The target was a PASTA domain-containing protein from Actinomycetota, possibly a single domain of it.

Target sequence: MANTRVHRLISDGPPIRTWVMPDLGGLGRQRAESWVEDSGFRVTVRQVRITGRPAGTVVGQLPLAGYPIRSNDIVELTVAR

Starting nanobody, numbered sequentially along the chain: QVQLVESGGGLVQPGGSLRLSCAASGFTLSDYSMYWVRQAPGKGPEWLSHMSPDGGFIKYTDSVKGRFTISRDNAKNTLYLQMNSLKPDDTAVYYCVAFGGGRHRNIYWGQGTQVTVSS

Here is the predicted structure of the unmutated complex.
Amino acid sequence: MANTRVHRLISDGPPIRTWVMPDLGGLGRQRAESWVEDSGFRVTVRQVRITGRPAGTVVGQLPLAGYPIRSNDIVELTVAR
Amino acid sequence: QVQLVESGGGLVQPGGSLRLSCAASGFTLSDYSMYWVRQAPGKGPEWLSHMSPDGGFIKYTDSVKGRFTISRDNAKNTLYLQMNSLKPDDTAVYYCVAFGGGRHRNIYWGQGTQVTVSS
């Protein structure tokens, strides 16, 4: 039976929570920003001119989909304008 | 002050090669995940390659795999993209991007360097 004290040898502070970054592509800016903020991450927006995409559509993100993200990381959304 | 400066872009014929450089100042490249991203006029960003902070993990998008190579020189604090077998579809502004670093994990973009592949 595992001893719970062994699990606390990793660091002096609380464990850092890590999630897997979802794919936000195709969402509207407002919906994507709300998801990021409600999930506990900081958000910033970068806008680019794109032919054939509705203004306000998420066309890129960092961290990329499938990559790890930690508490207090910033998410940058690239949004069509 | 933090800065990323790309260079090495230019006009090249199809089938040619270029090496892009991205010189960093104000921070240490090996503390960051580094990316090459390109953007053609009227198109969305295309994330081409990623290198982990310790350099041990490297990915390429399928469209450049086998033709492009990401590397870095830690002594010069510079990231590189070797681009071979260039095609007209590779025409774009190329950016380097840094994500991560110390306790305030941030994103830094360079100004971009233009690559034009044309006869």

All structures and binding effects here were computed, and experiments would be needed to confirm them.

The first candidate carried F99Y in CDR3, where F99 lay against target L62, P63 and D73. Edited this way, the binder was predicted to bind more strongly, and it became the template. Y99 kept L62 and P63, exchanged D73 for I74, and hydrogen-bonded to the I74 backbone, while binder I107 lost touch with target L62. The hydroxyl probably added a polar anchor without sacrificing the ring's packing.

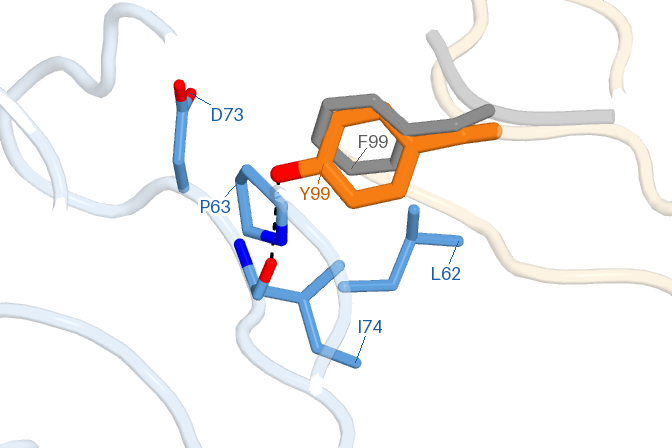
F99Y with target L62, P63, D73 and I74, showing the old side chain in gray, the new one in orange and target residues in blue. Throughout, dashed lines are the polar contacts of just the one model drawn; the description keeps to bonds found in a majority of the models.

Y35N replaced a CDR1 tyrosine that rested on target L62. There was reason to expect much weaker binding, so the template stood. N35 made no lasting contact, and binder H50 lost a hydrogen bond to target Y67. A short, polar amide was probably a poor cover for the leucine.

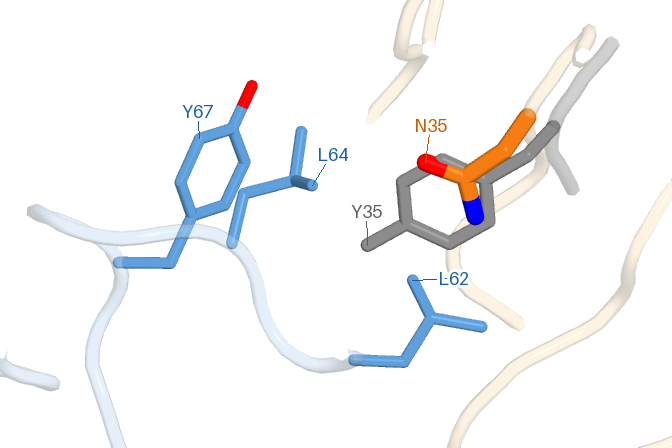
Y35N with target L62, L64 and Y67.

The next candidate combined Y35W with H104N and N106S in CDR3. Y35 had rested on target L62, H104 had no steady partner, and N106 grazed target I74. Predicted affinity improved, and all three replacements entered the template. W35 spread across target L62, L64 and Y67, N104 brushed R42, and S106 still grazed I74. The backbone of binder R105 also hydrogen-bonded to target R42. The broader indole was a plausible contributor, but the gain could not be assigned to one replacement.

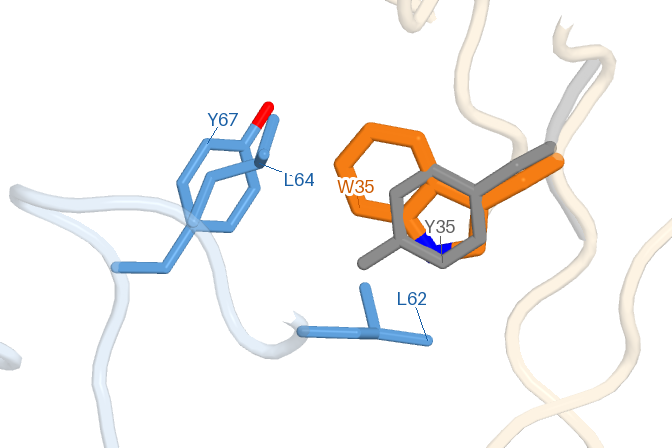
Y35W with target L62, L64 and Y67.

I107T changed a CDR3 isoleucine that, in this template, contacted target L62, I74 and E76. Incorporating it reduced the computed affinity, and it was dropped. T107 retained only E76, and the backbone bond from binder R105 to target R42 disappeared. Threonine is branched like isoleucine, but was probably too short and polar for the two hydrophobic target residues.

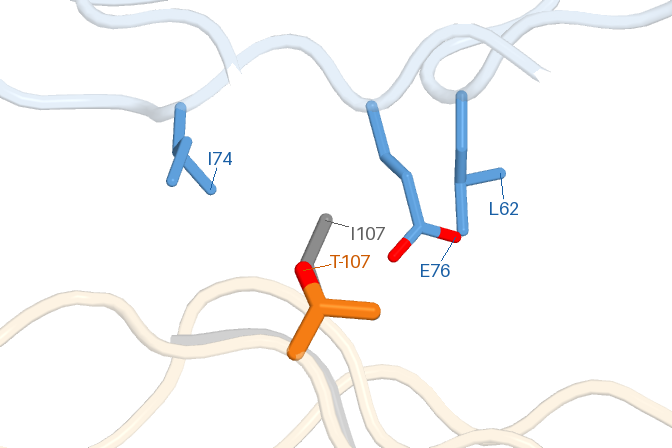
I107T with target L62, I74 and E76.

S106N restored the original asparagine where serine had only skimmed target I74. The predicted call was essentially no effect on binding, and S106 stayed. The N106 side chain and the binder's N104 backbone both hydrogen-bonded to target R42, while binder R105 stopped leaning on target D73. These exposed bonds may have been worth little more than the bonds to water they displaced.

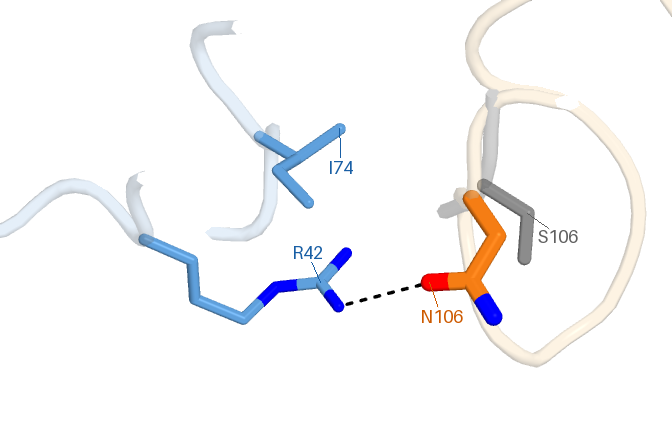
S106N with target R42 and I74.

G101T added a side chain at a CDR3 position with no steady target contact. With it, the modelled affinity rose, and this candidate became the template. T101 settled against target D73. Binder R105 gave up its packing and salt bridge with D73 and its backbone bond to R42, instead lying along R42, despite their like charges, and hydrogen-bonding to the target's N72 backbone. The gain may have come from the new contact, a less flexible loop, or both.

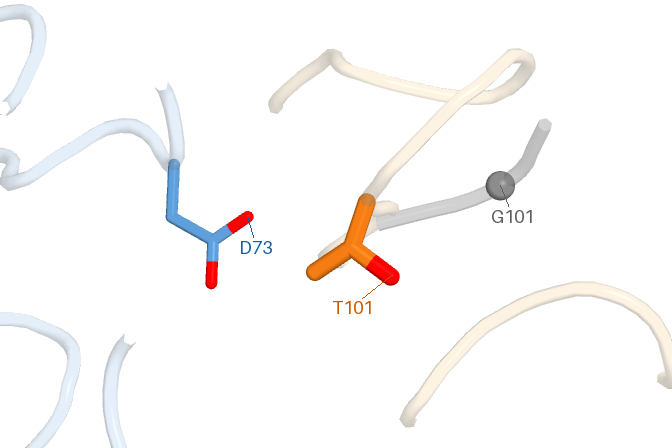
G101T with target D73, the old binder laid onto the new pose.

W35Y, S106N and I107T were then applied together. W35 had covered target L62, L64 and Y67, S106 had grazed I74, and I107 had contacted I74 and E76. So edited, the binder was predicted to bind far less strongly, and the template was kept. Y35 lost Y67, N106 still grazed I74, and T107 held only E76. Binder H50 gained a hydrogen bond to target Y67, and binder R105 returned to target D73. I107T was a likely contributor, having been unfavorable alone, though the combination may have deepened the loss.

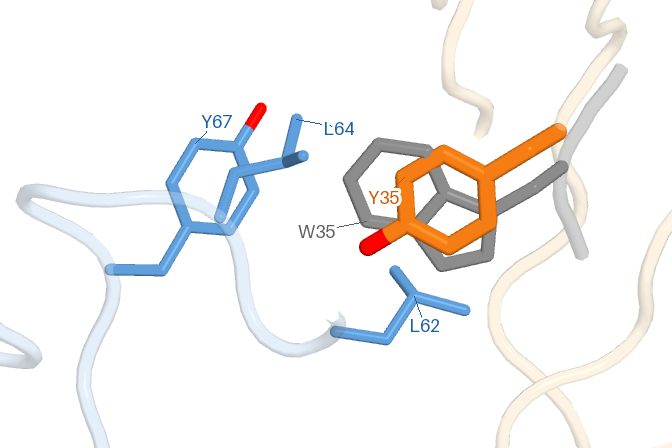
W35Y with target L62, L64 and Y67.

Y99M replaced the tyrosine that sat on target L62, P63 and I74 and bonded to the I74 backbone. Binding was expected to be much weaker, and Y99 was retained. The binder could not be placed reliably, so no new contacts could be read. Methionine is hydrophobic, but lacks both the hydroxyl and the flat, rigid ring that probably suited this patch.

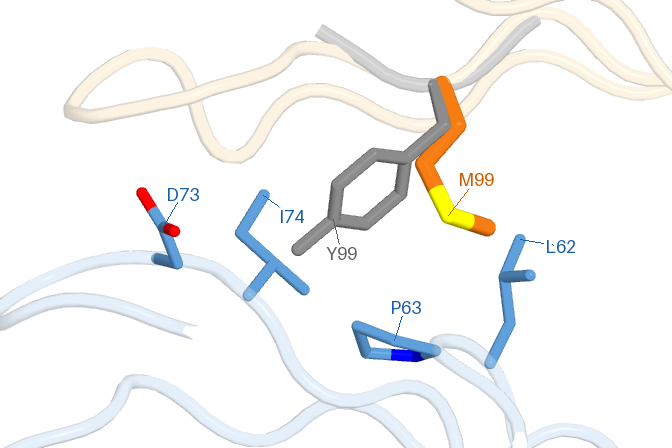
Y99M laid onto the template's pose, with target L62, P63, D73 and I74.

Another candidate joined H50G and K59I in CDR2 with R105H in CDR3. H50 had leaned on target Y67, which K59 only brushed. R105 had lain against target R42, N72 and I74, bonding to the N72 backbone. Predicted affinity was greatly diminished, and none was adopted. G50 had no stable contact, I59 reached target L64 and G66, and H105 kept R42, I74 and the N72 bond.

The whole binder also shifted. Its S33, W35 and W47 gained contacts with target Y67, P63 and G60 respectively, while its Q39, G42 and T101 lost target V48, T51 and D73. The new contacts apparently did not make up for those lost, though no single replacement could be blamed.

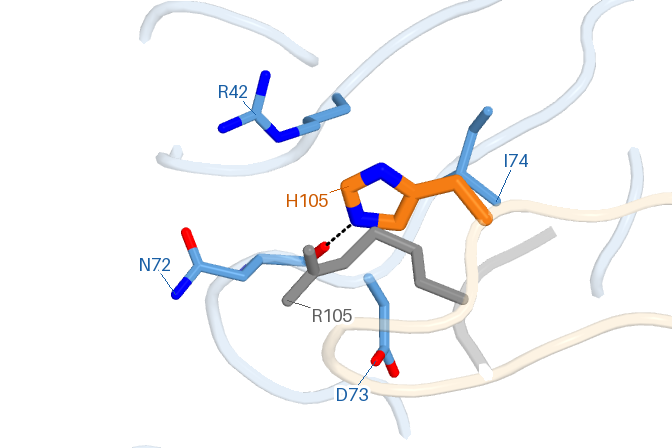
R105H with target R42, N72, D73 and I74.

Y99F, R105T and I107N together altered three CDR3 residues bordering target I74. Y99 also touched target L62 and P63, R105 touched R42 and N72, and I107 touched E76. Incorporating them sharply reduced the predicted affinity, leaving the template unchanged. No dependable binding arrangement emerged. Removing the tyrosine hydroxyl while shortening the other two side chains probably stripped too much from around I74.

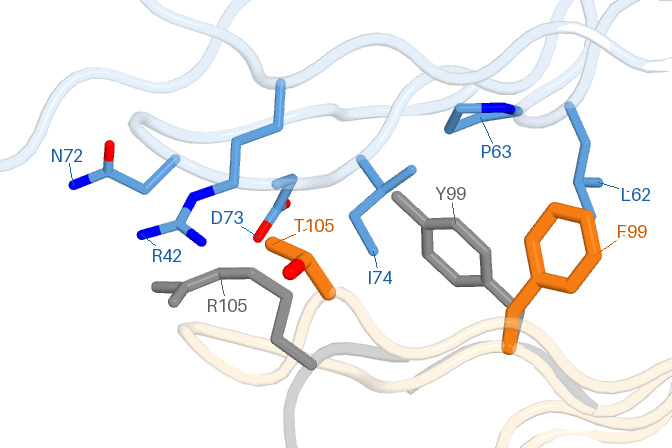
Y99F and R105T laid onto the template's pose, with target R42, L62, P63, N72, D73 and I74.

W35G removed the side chain spanning target L62, L64 and Y67. The prediction called for a large loss of binding, and it was set aside. The modelled complex was too uncertain to interpret. Glycine would leave this hydrophobic patch uncovered and might also loosen the nanobody's own strand.

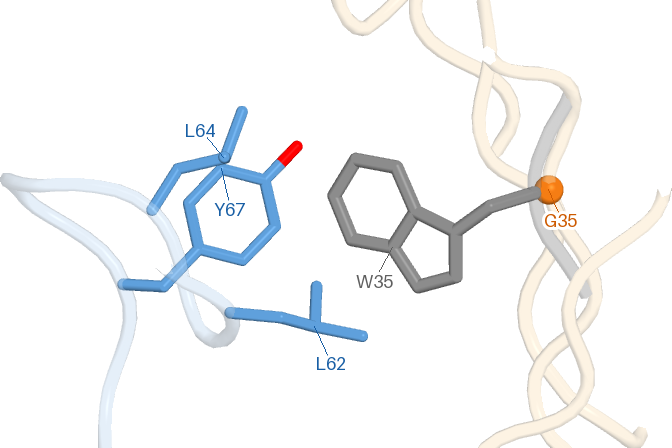
W35G laid onto the template's pose, with target L62, L64 and Y67.

R105E reversed the charge of the residue lying against target N72, I74 and the positively charged R42. With this replacement, computed affinity fell steeply, so R105 stayed. E105 formed a salt bridge and a backbone hydrogen bond with R42, but lost N72 and I74. Arginine's reach and its bond to the N72 backbone probably mattered more than the charge pairing, and nearby target D73 may have disfavored another acid.

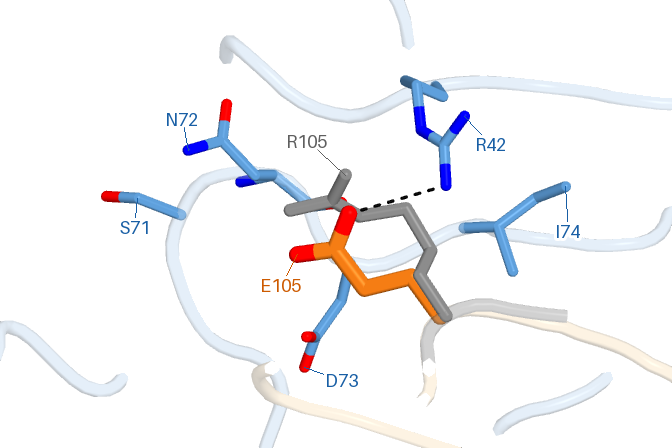
R105E with target R42, S71, N72, D73 and I74.

W35Y was next tried alone, replacing the indole over target L62, L64 and Y67. This binder was predicted to bind about as strongly as the template, which kept W35. Y35 contacted only L62. Given the results with asparagine and glycine, an aromatic ring on L62 seemed to be what counted. Tryptophan's extra coverage therefore did not clearly explain the earlier gain from Y35W, H104N and N106S.

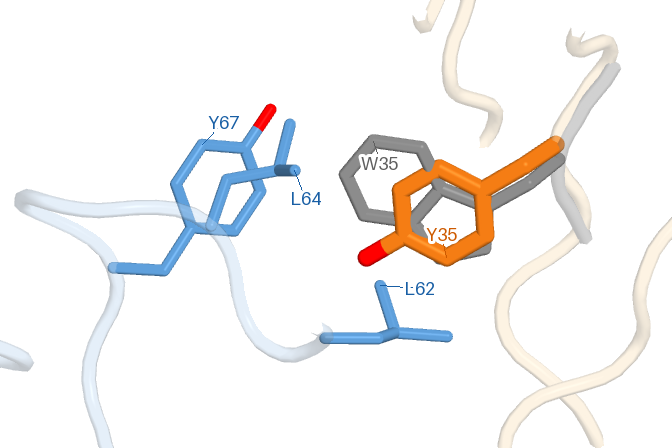
W35Y with target L62, L64 and Y67.

G102D placed an acid at a CDR3 glycine that just brushed target D73. There was reason to expect binding neither stronger nor weaker, and it was not carried forward. D102 remained in only glancing contact with D73, probably too far out for the like charges to matter.

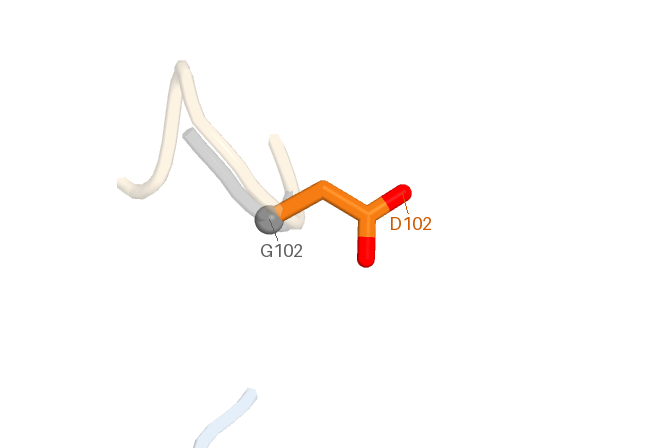
G102D, with no target residue close enough to be drawn.

H50L, K59W and S106W made up the next candidate. H50 had rested on target Y67, with K59 at that residue's edge and S106 at the edge of target I74. Predicted affinity was far below the template's, and the set was discarded. The modelling gave no trustworthy placement. The tryptophans may have crowded the interface, or leucine may have suited Y67 less than histidine did, but these effects were not separated.

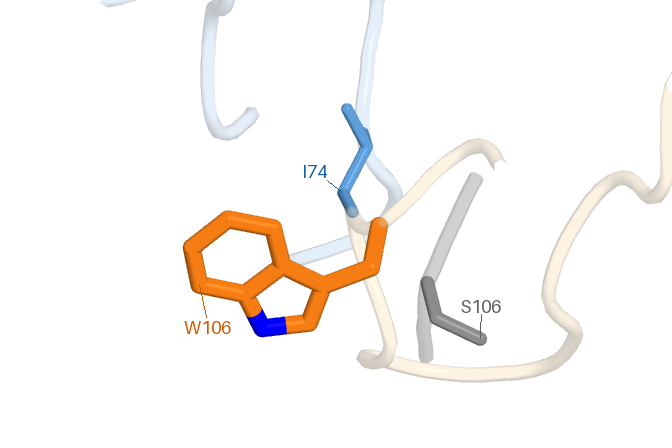
S106W laid onto the template's pose, with target I74.

G102S put a small polar side chain on the glycine that skimmed target D73. Incorporating it did not appreciably alter the computed affinity, and G102 stayed. S102 likewise only skimmed D73. Binder R105 stopped packing against target R42, regained its salt bridge with D73 and bonded to the S71 backbone. The arginine seemed to have several comparable arrangements available.

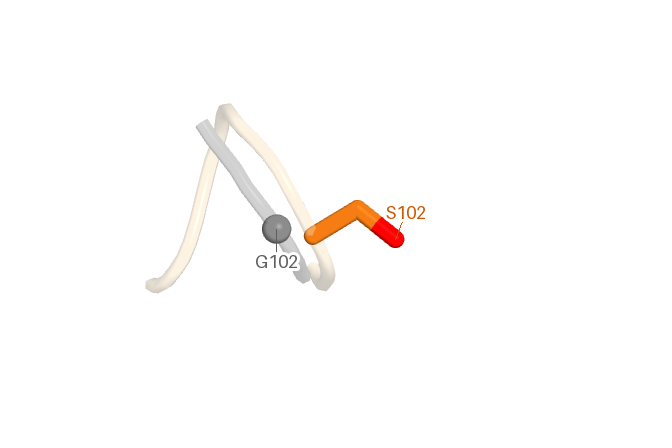
G102S, with no target residue close enough to be drawn.

T101S removed a methyl group from the threonine resting on target D73. The predicted call was little or no change in binding, so T101 remained. S101 and the binder's G102 backbone hydrogen-bonded to D73, and binder R105 formed a salt bridge with it. These polar contacts apparently substituted for threonine's packing, suggesting that either small hydroxyl residue would serve.

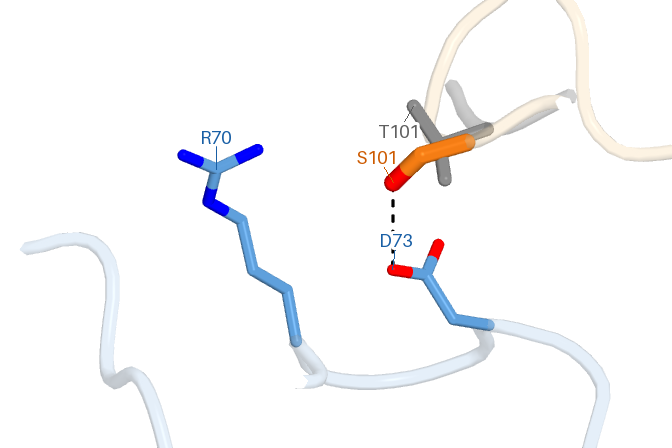
T101S with target R70 and D73.

V97I lengthened a valine at the base of CDR3 that made only slight contact with target L62. With it, the modelled affinity stayed about where it was, as did the template. I97 still only grazed L62, so the extra carbon seemed to add no useful packing.

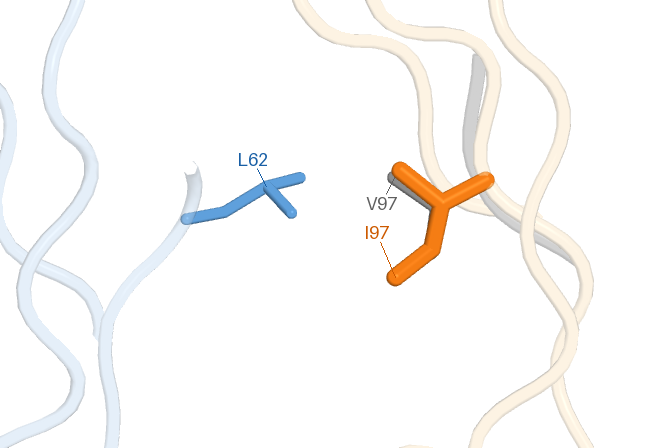
V97I with target L62.

The best design overall was the template established by G101T. It carried Y35W, F99Y, G101T, H104N and N106S, had a confidently modelled interface, and was predicted to bind far better than the starting nanobody.

Final sequence: QVQLVESGGGLVQPGGSLRLSCAASGFTLSDYSMWWVRQAPGKGPEWLSHMSPDGGFIKYTDSVKGRFTISRDNAKNTLYLQMNSLKPDDTAVYYCVAYGTGRNRSIYWGQGTQVTVSS

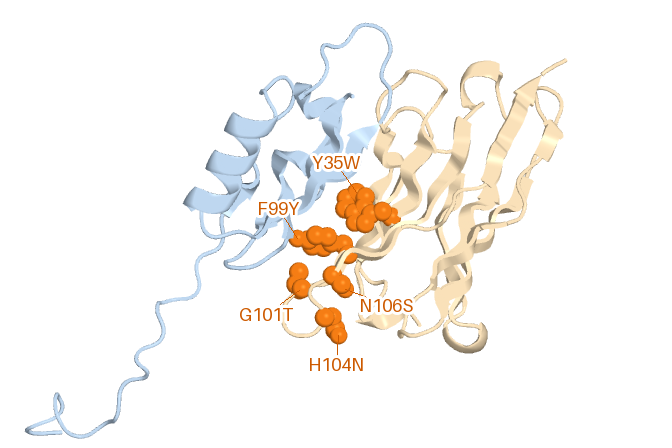
The whole final complex, with the target pale blue, the binder pale orange and side chains that differ from the start as orange spheres.

The predictions favored a binder that covered the target's hydrophobic L62, P63, L64, Y67 and I74 and anchored itself to the neighboring backbone. On the binder, position 35 needed an aromatic ring, either tryptophan or tyrosine, and position 99 did best with tyrosine, which bonded to the target's I74 backbone. Position 101 preferred threonine or serine to glycine beside target D73. Position 105 favored arginine over glutamate despite target R42, and position 107 favored isoleucine over threonine against target I74. Positions 97, 102 and 106 tolerated the modest replacements tried singly.

The binder's framework supplied contacts that were never varied: Q39 with target V48, G42 with the T51 backbone, P45 with T78, W47 with L62 and L64, and W109 with R46 and E76. Binder H50, against target Y67, was changed only in combinations, both predicted to be much worse. The predictions argued against removing the ring at 35 or 99, putting a shorter polar residue at 107, or assuming that an added hydrogen bond or salt bridge would itself strengthen binding.